Scientist: The target is a thioredoxin-like fold domain-containing protein from Acidobacteriota.

Target sequence: MAYFSDPDARVLADRLQSLQSPVRLTFFTQSLDCESCPATKGILDGLAAASPLVTVDEHDLLLDKGLAETMGIERAPAVAVVGETDPGVRFYGAPEGYELVSLLDAILAVSANDSGLSATTRQRLVGLTEALHLQVFSTPT

Starting minibinder: GKRIIRIVRRRRDGNPRPPYDEDNLRATFEVPPDNPELPIGIALELLLLFLENDDEIEIEVEDD

Predicted complex (target, then binder):
Amino acid sequence: MAYFSDPDARVLADRLQSLQSPVRLTFFTQSLDCESCPATKGILDGLAAASPLVTVDEHDLLLDKGLAETMGIERAPAVAVVGETDPGVRFYGAPEGYELVSLLDAILAVSANDSGLSATTRQRLVGLTEALHLQVFSTPT
Amino acid sequence: GKRIIRIVRRRRDGNPRPPYDEDNLRATFEVPPDNPELPIGIALELLLLFLENDDEIEIEVEDD
Repeated sequence: MAYFSDPDARVLADRLQSLQSPVRLTFFTQSLDCESCPATKGILDGLAAASPLVTVDEHDLLLDKGLAETMGIERAPAVAVVGETDPGVRFYGAPEGYELVSLLDAILAVSANDSGLSATTRQRLVGLTEALHLQVFSTPT
Repeated sequence: GKRIIRIVRRRRDGNPRPPYDEDNLRATFEVPPDNPELPIGIALELLLLFLENDDEIEIEVEDD
């Protein structure tokens, strides 16, 4: 089933034409108590249909609990954006609206292995001595 | 150790501040000190999207 309209699918394909290397969307789903999992699947399948460099690697949160724990994922739906290595980027819930734009930005950055950061910011990050865990909270709407 | 940074997006149109719970968690970024650029860059792009739409951003640093 096509989650995106034909015009929207074309916009996605145009945006994803610039991908430089494969990106794996590691998706953790759940059959029970997950109203947003079907919509998330539809969105991810649409992204994979828009580019041959985007694949969806689907897992069940319970059946693949070991992998989920290794990736720091404790809830569904969850999407990890993974390139040659795992940059630690995780999205939760159905990625609609601005979150879809952010997911696209993540795919592009990971594929290019380019953070887009200024030279000044990169220099300041050299001084980082401890790991950070950033959590972003918002209502879905 | 690891330092936790919580970022809350709040719509300016009078919506209440969302609480810190899993229903409101939308993204996480693991930032290792030896390879921090990609997760930081992607996180900043998300924050820029909030600011471009006139949303408010609240940042809280939790001590371990």

All structures and effects on binding here are a model's predictions, presumably reasonable but not measured.

What happens with the binder edits K2E and L25F?

Colleague: Predicted binding is about unchanged, so the starting binder remains the working design. In the binder's first strand, E2 keeps lysine's contacts with target A131 and H133 but loses L132. In the second strand, F25 covers target Y92, Q135 and F137 as leucine does and also reaches R75, which loses its salt bridge to binder E22.

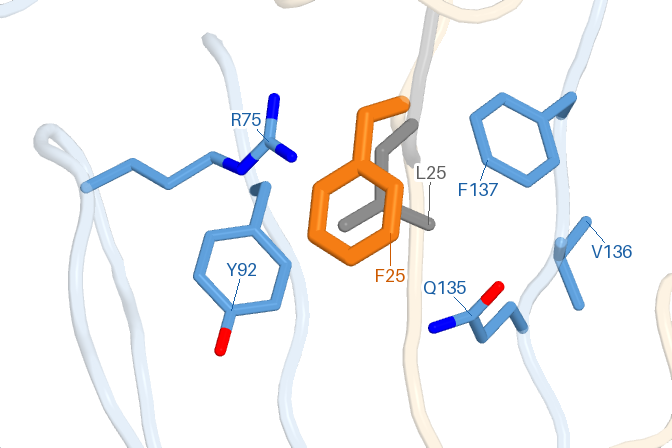
L25F beside target R75, Y92, Q135 and F137, with the old side chain gray, the new one orange and target residues blue. Throughout, dashed lines are the polar contacts of just the one model drawn; the text counts only contacts that most of the models share.

Scientist: How about D21A with T28N?

Colleague: That is a large predicted loss. Loop position 21 has little contact either way. In the second strand, N28 keeps the backbone hydrogen bond to target R90 but loses threonine's packing against Y92, H133 and Q135. Threonine's branched shape suits strands, so its removal is the likelier cause, though the edits aren't separated.

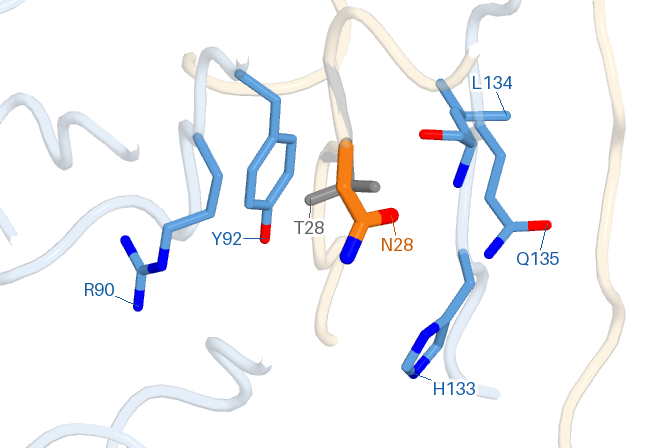
T28N with target R90, Y92, H133 and Q135.

Scientist: And R26V with E30L?

Colleague: The calculation disfavors this second-strand pair. V26 gives up arginine's salt bridge to target E99, its hydrogen bonds to A94 and V136, and contact with S138. L30 cannot make glutamate's hydrogen bond to target H133. The binder also shifts, making either edit hard to judge.

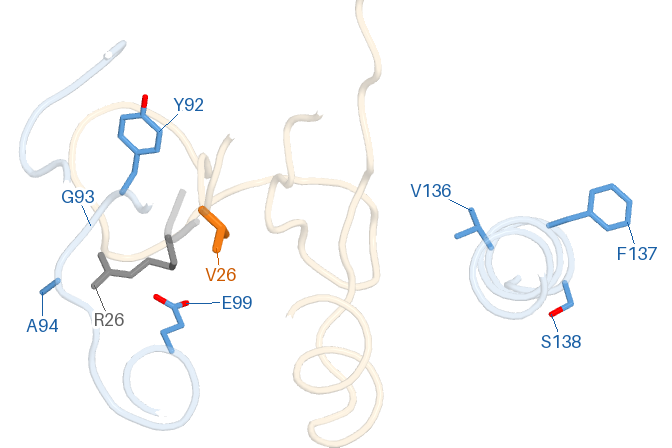
R26V near target A94, E99, V136 and S138.

Scientist: What do R3K and N24M do?

Colleague: They are predicted to boost binding, and both enter the working design. K3, in the first strand, preserves the salt bridge to target E130 while losing contact with L132. M24, in the second, keeps its backbone bond to target S138 and adds packing against T139 and P140. That extra nonpolar contact may explain the gain, but neither edit is tested alone.

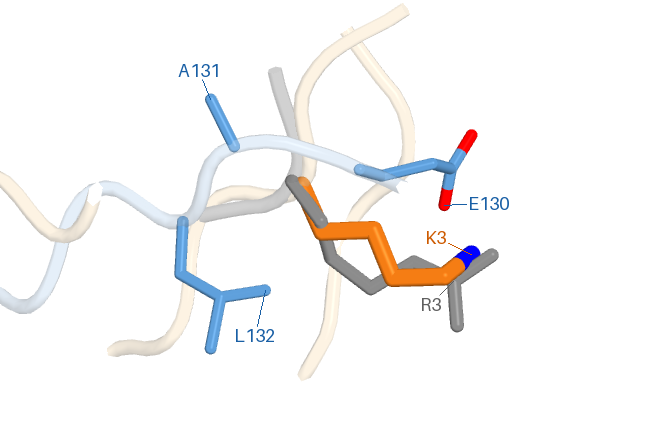
R3K alongside target E130, A131 and L132.

Scientist: From there, what about K2E, M24P and L25F?

Colleague: Predicted binding falls sharply. Proline has no backbone NH to donate, and P24 loses both the bond to target S138 and methionine's packing. E2 adds contact with target L132, and F25 with R75. Since those two edits are neutral together in the first step, proline is the probable cause.

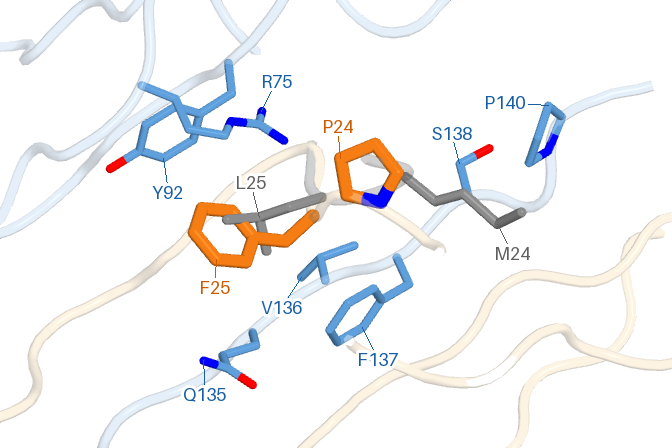
M24P and L25F with target R75, Y92, F137, S138 and P140.

Scientist: Suppose the edits are E22Q, V31L and L38H?

Colleague: They are strongly disfavored. Loop residue Q22 gains a backbone hydrogen bond to target R75, and strand residue L31 reaches target L134. In the helix, however, H38 trades leucine's contacts with target P87, A109 and V110 for a hydrogen bond to N113. A polar ring may suit that nonpolar patch poorly.

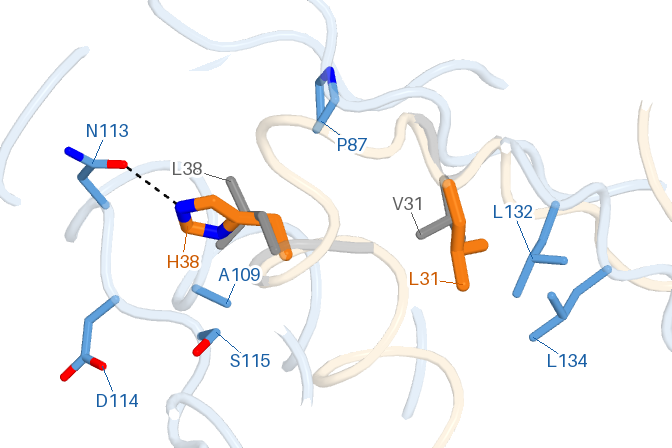
L38H and V31L among target P87, A109, N113, L132 and L134.

Scientist: How do K2E, V8F and R26M fare?

Colleague: They come out about level, so none is kept. E2 again adds target L132, and F8 in the first strand rests on target F137, which valine only grazes. M26 loses the salt bridge but still lies against target E99 and S138. Compared with valine, this suggests that reach matters more than charge at 26, unless the other edits mask a cost.

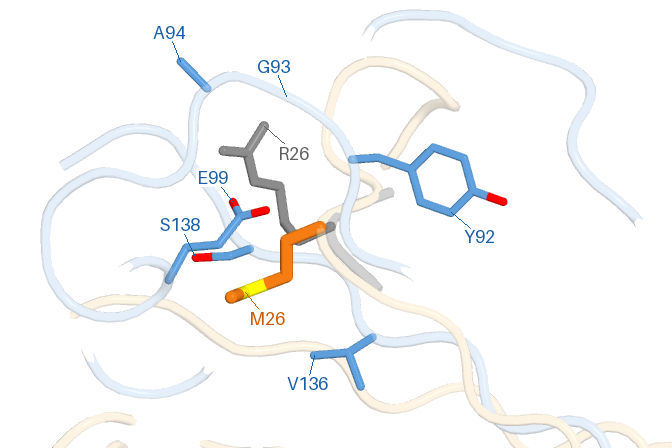
R26M facing target Y92, E99, V136 and S138.

Scientist: What about V8F with D23F and E37L?

Colleague: This step is a predicted gain, and all three edits are carried forward. F8 again meets target F137. In the loop, F23 exchanges aspartate's salt bridge to target R75 for packing along F137, S138 and T139. In the helix, L37 loses the salt bridge to target R122 but still touches it and L117, and adds L125. Together, the new nonpolar contacts seem to outweigh the lost charge pairs.

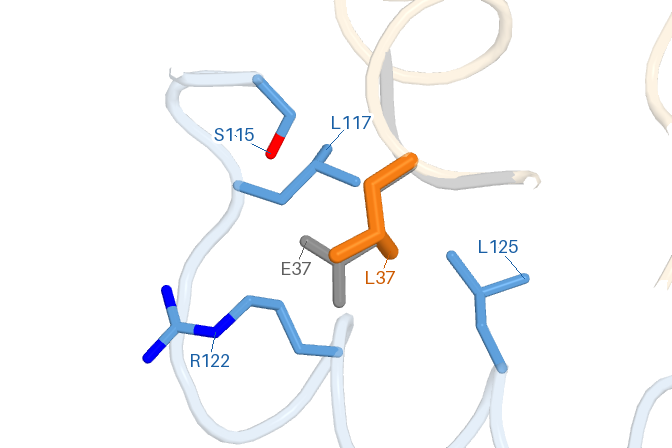
E37L next to target L117, R122 and L125.

Scientist: And K2R, F8A and L49E on that design?

Colleague: They are predicted to diminish binding. R2 makes the same contacts as lysine, while A8 hardly reaches target F137. Helix residue L49 lies against target Y98, V101 and S102. Glutamate there hydrogen-bonds to S102 but loses Y98 and brings a negative charge near target D105. Lost packing and repulsion could both contribute.

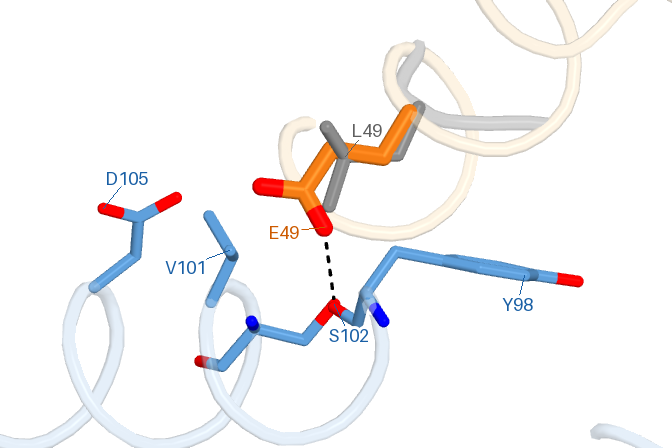
L49E with target Y98, V101, S102 and D105.

Scientist: What comes of F29A and I40Y?

Colleague: A large predicted loss. F29, in the second strand, spans target V89, L134 and V136, whereas alanine retains only L134. Helix position 40 touches target L125 with either side chain. A gap left by the missing phenyl ring is a plausible cause, although tyrosine may carry its own cost.

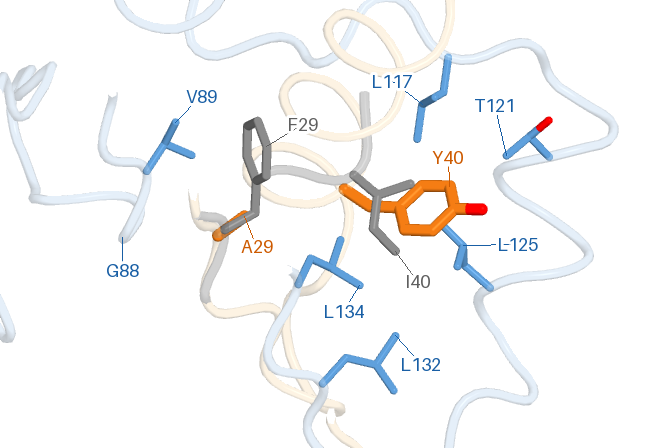
F29A and I40Y amid target V89, L117, L125 and L134.

Scientist: How does the calculation treat I4L with P36I?

Colleague: It disfavors them. First-strand L4 sits more firmly against target H133 and Q135, and I36, early in the helix, adds target L125 to proline's contact with L128. Nearby, binder P33 loses target L128 and E130. With both edited residues gaining contact, the loss has no clear explanation.

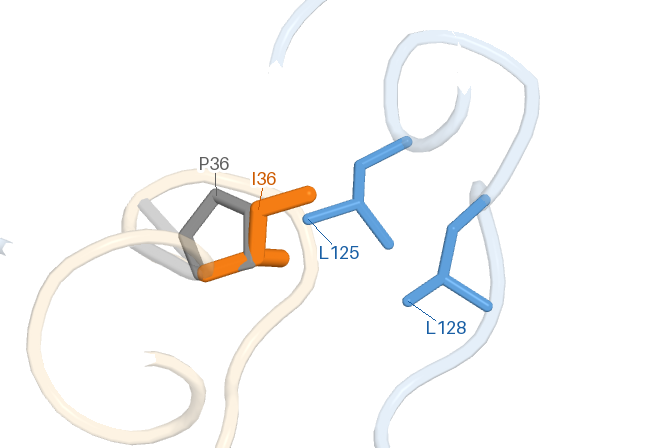
P36I beside target L125 and L128.

Scientist: What about R11M, A27L and L38F?

Colleague: Predicted binding drops steeply. Loop residue M11 loses arginine's hydrogen bond to the target T141 backbone. Strand residue L27 adds target F91, and F38 adds target V110 and D114. Elsewhere, contacts slip at binder R9, P33 and L49, so the bulkier side chains may disturb the overall fit.

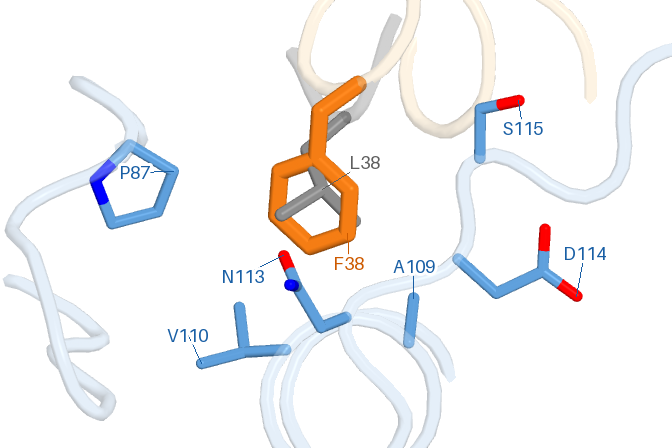
L38F with target P87, A109, V110, N113 and D114.

Scientist: And E30D together with L37E?

Colleague: There is no appreciable predicted change, and the working design stays. The shorter D30 still hydrogen-bonds to target H133. E37 recovers the salt bridge to target R122 and gives up L125. Either residue seems acceptable at 37, which hints that the earlier gain owes more to the phenylalanines.

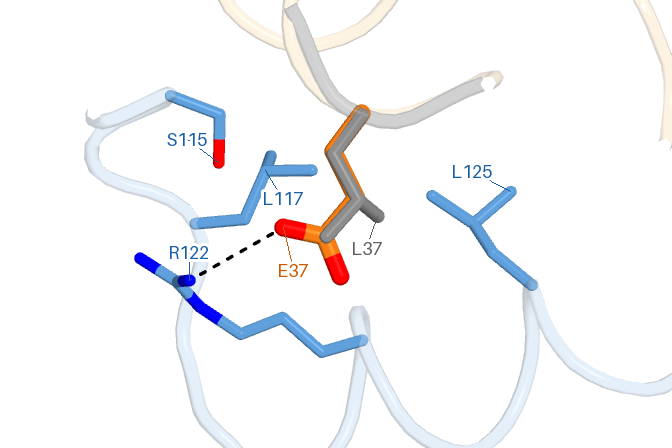
L37E near target L117, R122 and L125.

Scientist: What is the effect of F29L and E45S?

Colleague: The pair is a predicted loss. In the helix, S45 replaces a like-charge approach to target D105 with a hydrogen bond, which looks helpful. But L29, while keeping target V89 and L134, falls short of V136, and binder L46 loses V136 too. As with alanine, a smaller residue at 29 appears to underfill the site.

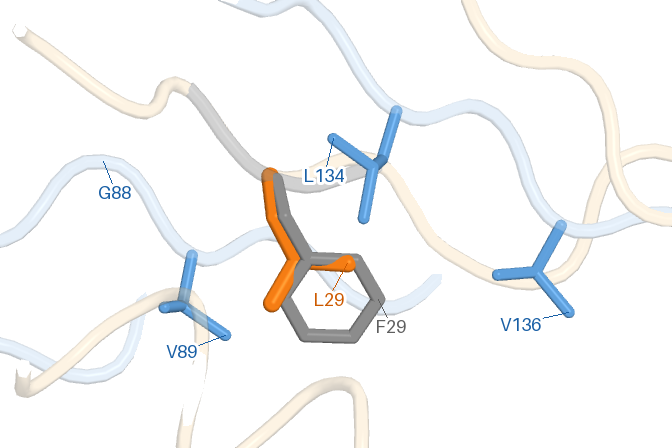
F29L against target V89, L134 and V136.

Scientist: How about K2I, F23L and L37E?

Colleague: These are disfavored by the calculation. I2 loses target H133, and L23 keeps target S138 and T139 but loses F137. E37 makes the same exchange that is tolerated alongside E30D. That points toward position 2 or 23, perhaps the lost contact between aromatic rings.

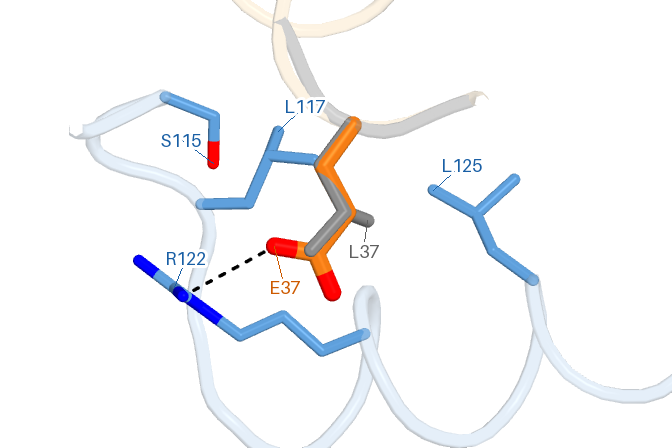
L37E with target S115, L117, R122 and L125.

Scientist: What happens with R6F, E22P and F29D?

Colleague: The predicted loss is large, and the model cannot place the binder reliably, so the new contacts are unknown. In the working design, first-strand R6 hydrogen-bonds to target Q135, E22 is peripheral, and F29 covers target V89, L134 and V136. Burying aspartate there would probably be costly, though the other edits may contribute.

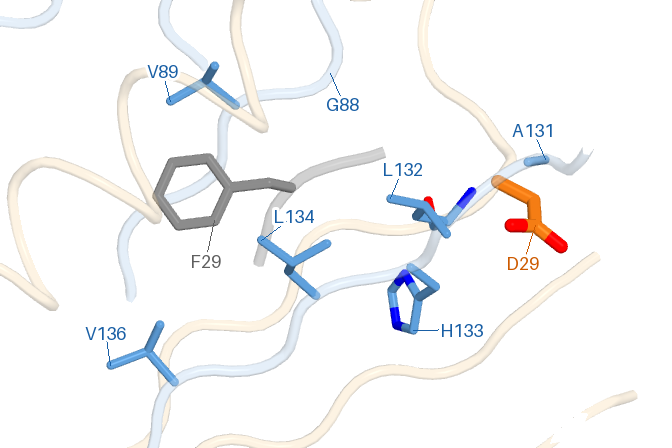
F29D laid onto the earlier design's pose, with target V89, L134 and V136.

Scientist: And F8R with R26V?

Colleague: Binding is predicted to diminish. R8 still contacts target F137. V26 keeps its backbone bonds to target Y92 and V136 but reaches neither A94 nor E99. This again fits a need for length at 26, though losing the ring at 8 may also matter.

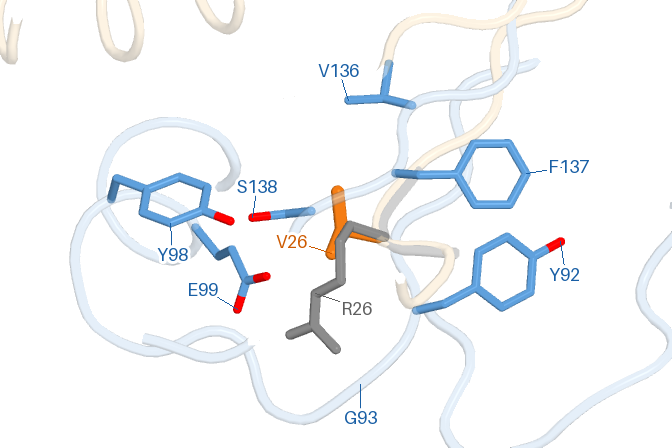
R26V beside target Y92, E99, V136 and S138.

Scientist: What do F23L, T28R and P39I give?

Colleague: They are heavily disfavored. L23 keeps target F137 this time but loses S138, and helix residue I39 moves into contact with target P87. R28 gains a salt bridge to target E74 and a hydrogen bond to G72, yet leaves Q135, while binder R9 loses bonds to target S138 and T139. Both replacements for T28 accompany large losses, suggesting that threonine's compact fit matters.

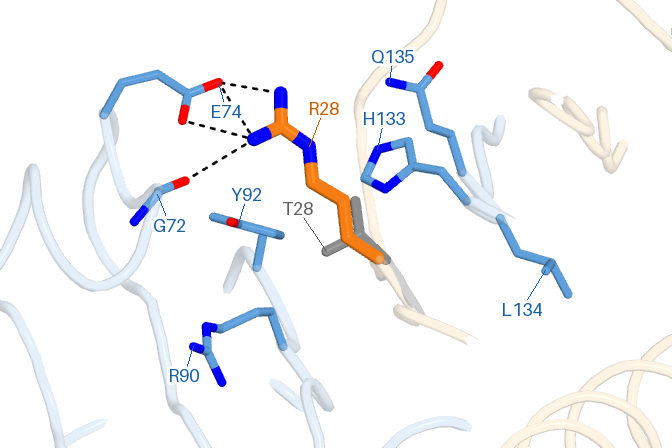
T28R among target G72, E74, Y92, H133 and Q135.

Scientist: How do E30L, I40H and L49E fare?

Colleague: They are predicted to diminish binding greatly. L30 touches target H133 without the hydrogen bond, and H40 sets a polar ring against target L125 in place of isoleucine. E49 loses target Y98 and V101 and again approaches D105. Each is a plausible mismatch, and their shares can't be separated.

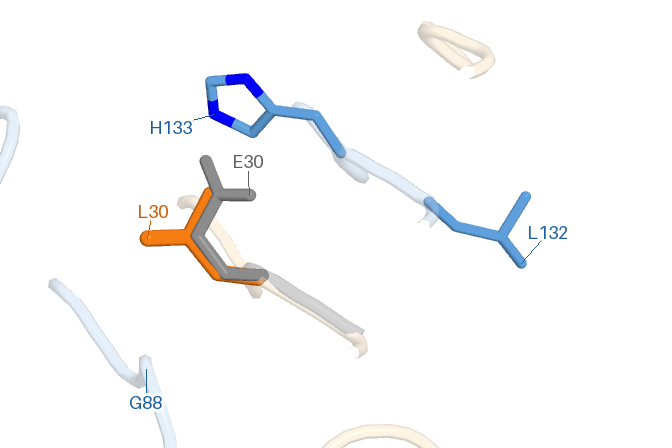
E30L with target G88, L132 and H133.

Scientist: Which design comes out best overall?

Colleague: The working design carrying R3K, V8F, D23F, N24M and E37L. The calculation favors it over the start and models its interface with confidence.

Its sequence: GKKIIRIFRRRRDGNPRPPYDEFMLRATFEVPPDNPLLPIGIALELLLLFLENDDEIEIEVEDD

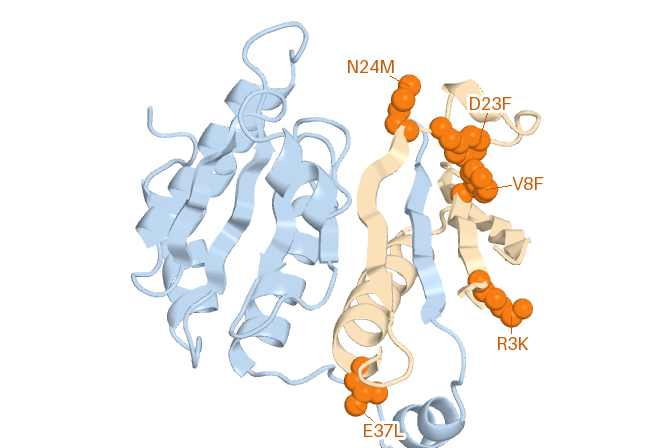
The whole final complex, with the target pale blue, the binder pale orange and side chains that differ from the start as orange spheres.

Scientist: So what does this target want from a binder?

Colleague: The predictions favor two binder strands making backbone hydrogen bonds along target A131 to T139, with the second also pairing with G88, R90 and Y92. Side-chain preferences are inferences, because every step combines edits. The second strand does best with phenylalanine at 29 over target V89, L134 and V136, and threonine at 28 against target Y92, H133 and Q135. It also favors a long side chain at 26 reaching target E99, and glutamate or aspartate at 30 to bond with target H133.

Around that core, the predictions favor aromatic residues near target F137, at binder 23 and possibly 8. The helix does best with aliphatic side chains: leucine at 38 against target P87 and A109, isoleucine at 40 against target L125, and leucine at 49 against target Y98 and V101. Binder position 37 appears to accept leucine or glutamate.

The changes to avoid in the binder are proline at 24, a small or charged residue at 29, valine at 26, glutamate at 49 near target D105, and added bulk at 27 and 38 together. Extra contacts at an edited residue often come with a predicted loss when existing ones slip elsewhere.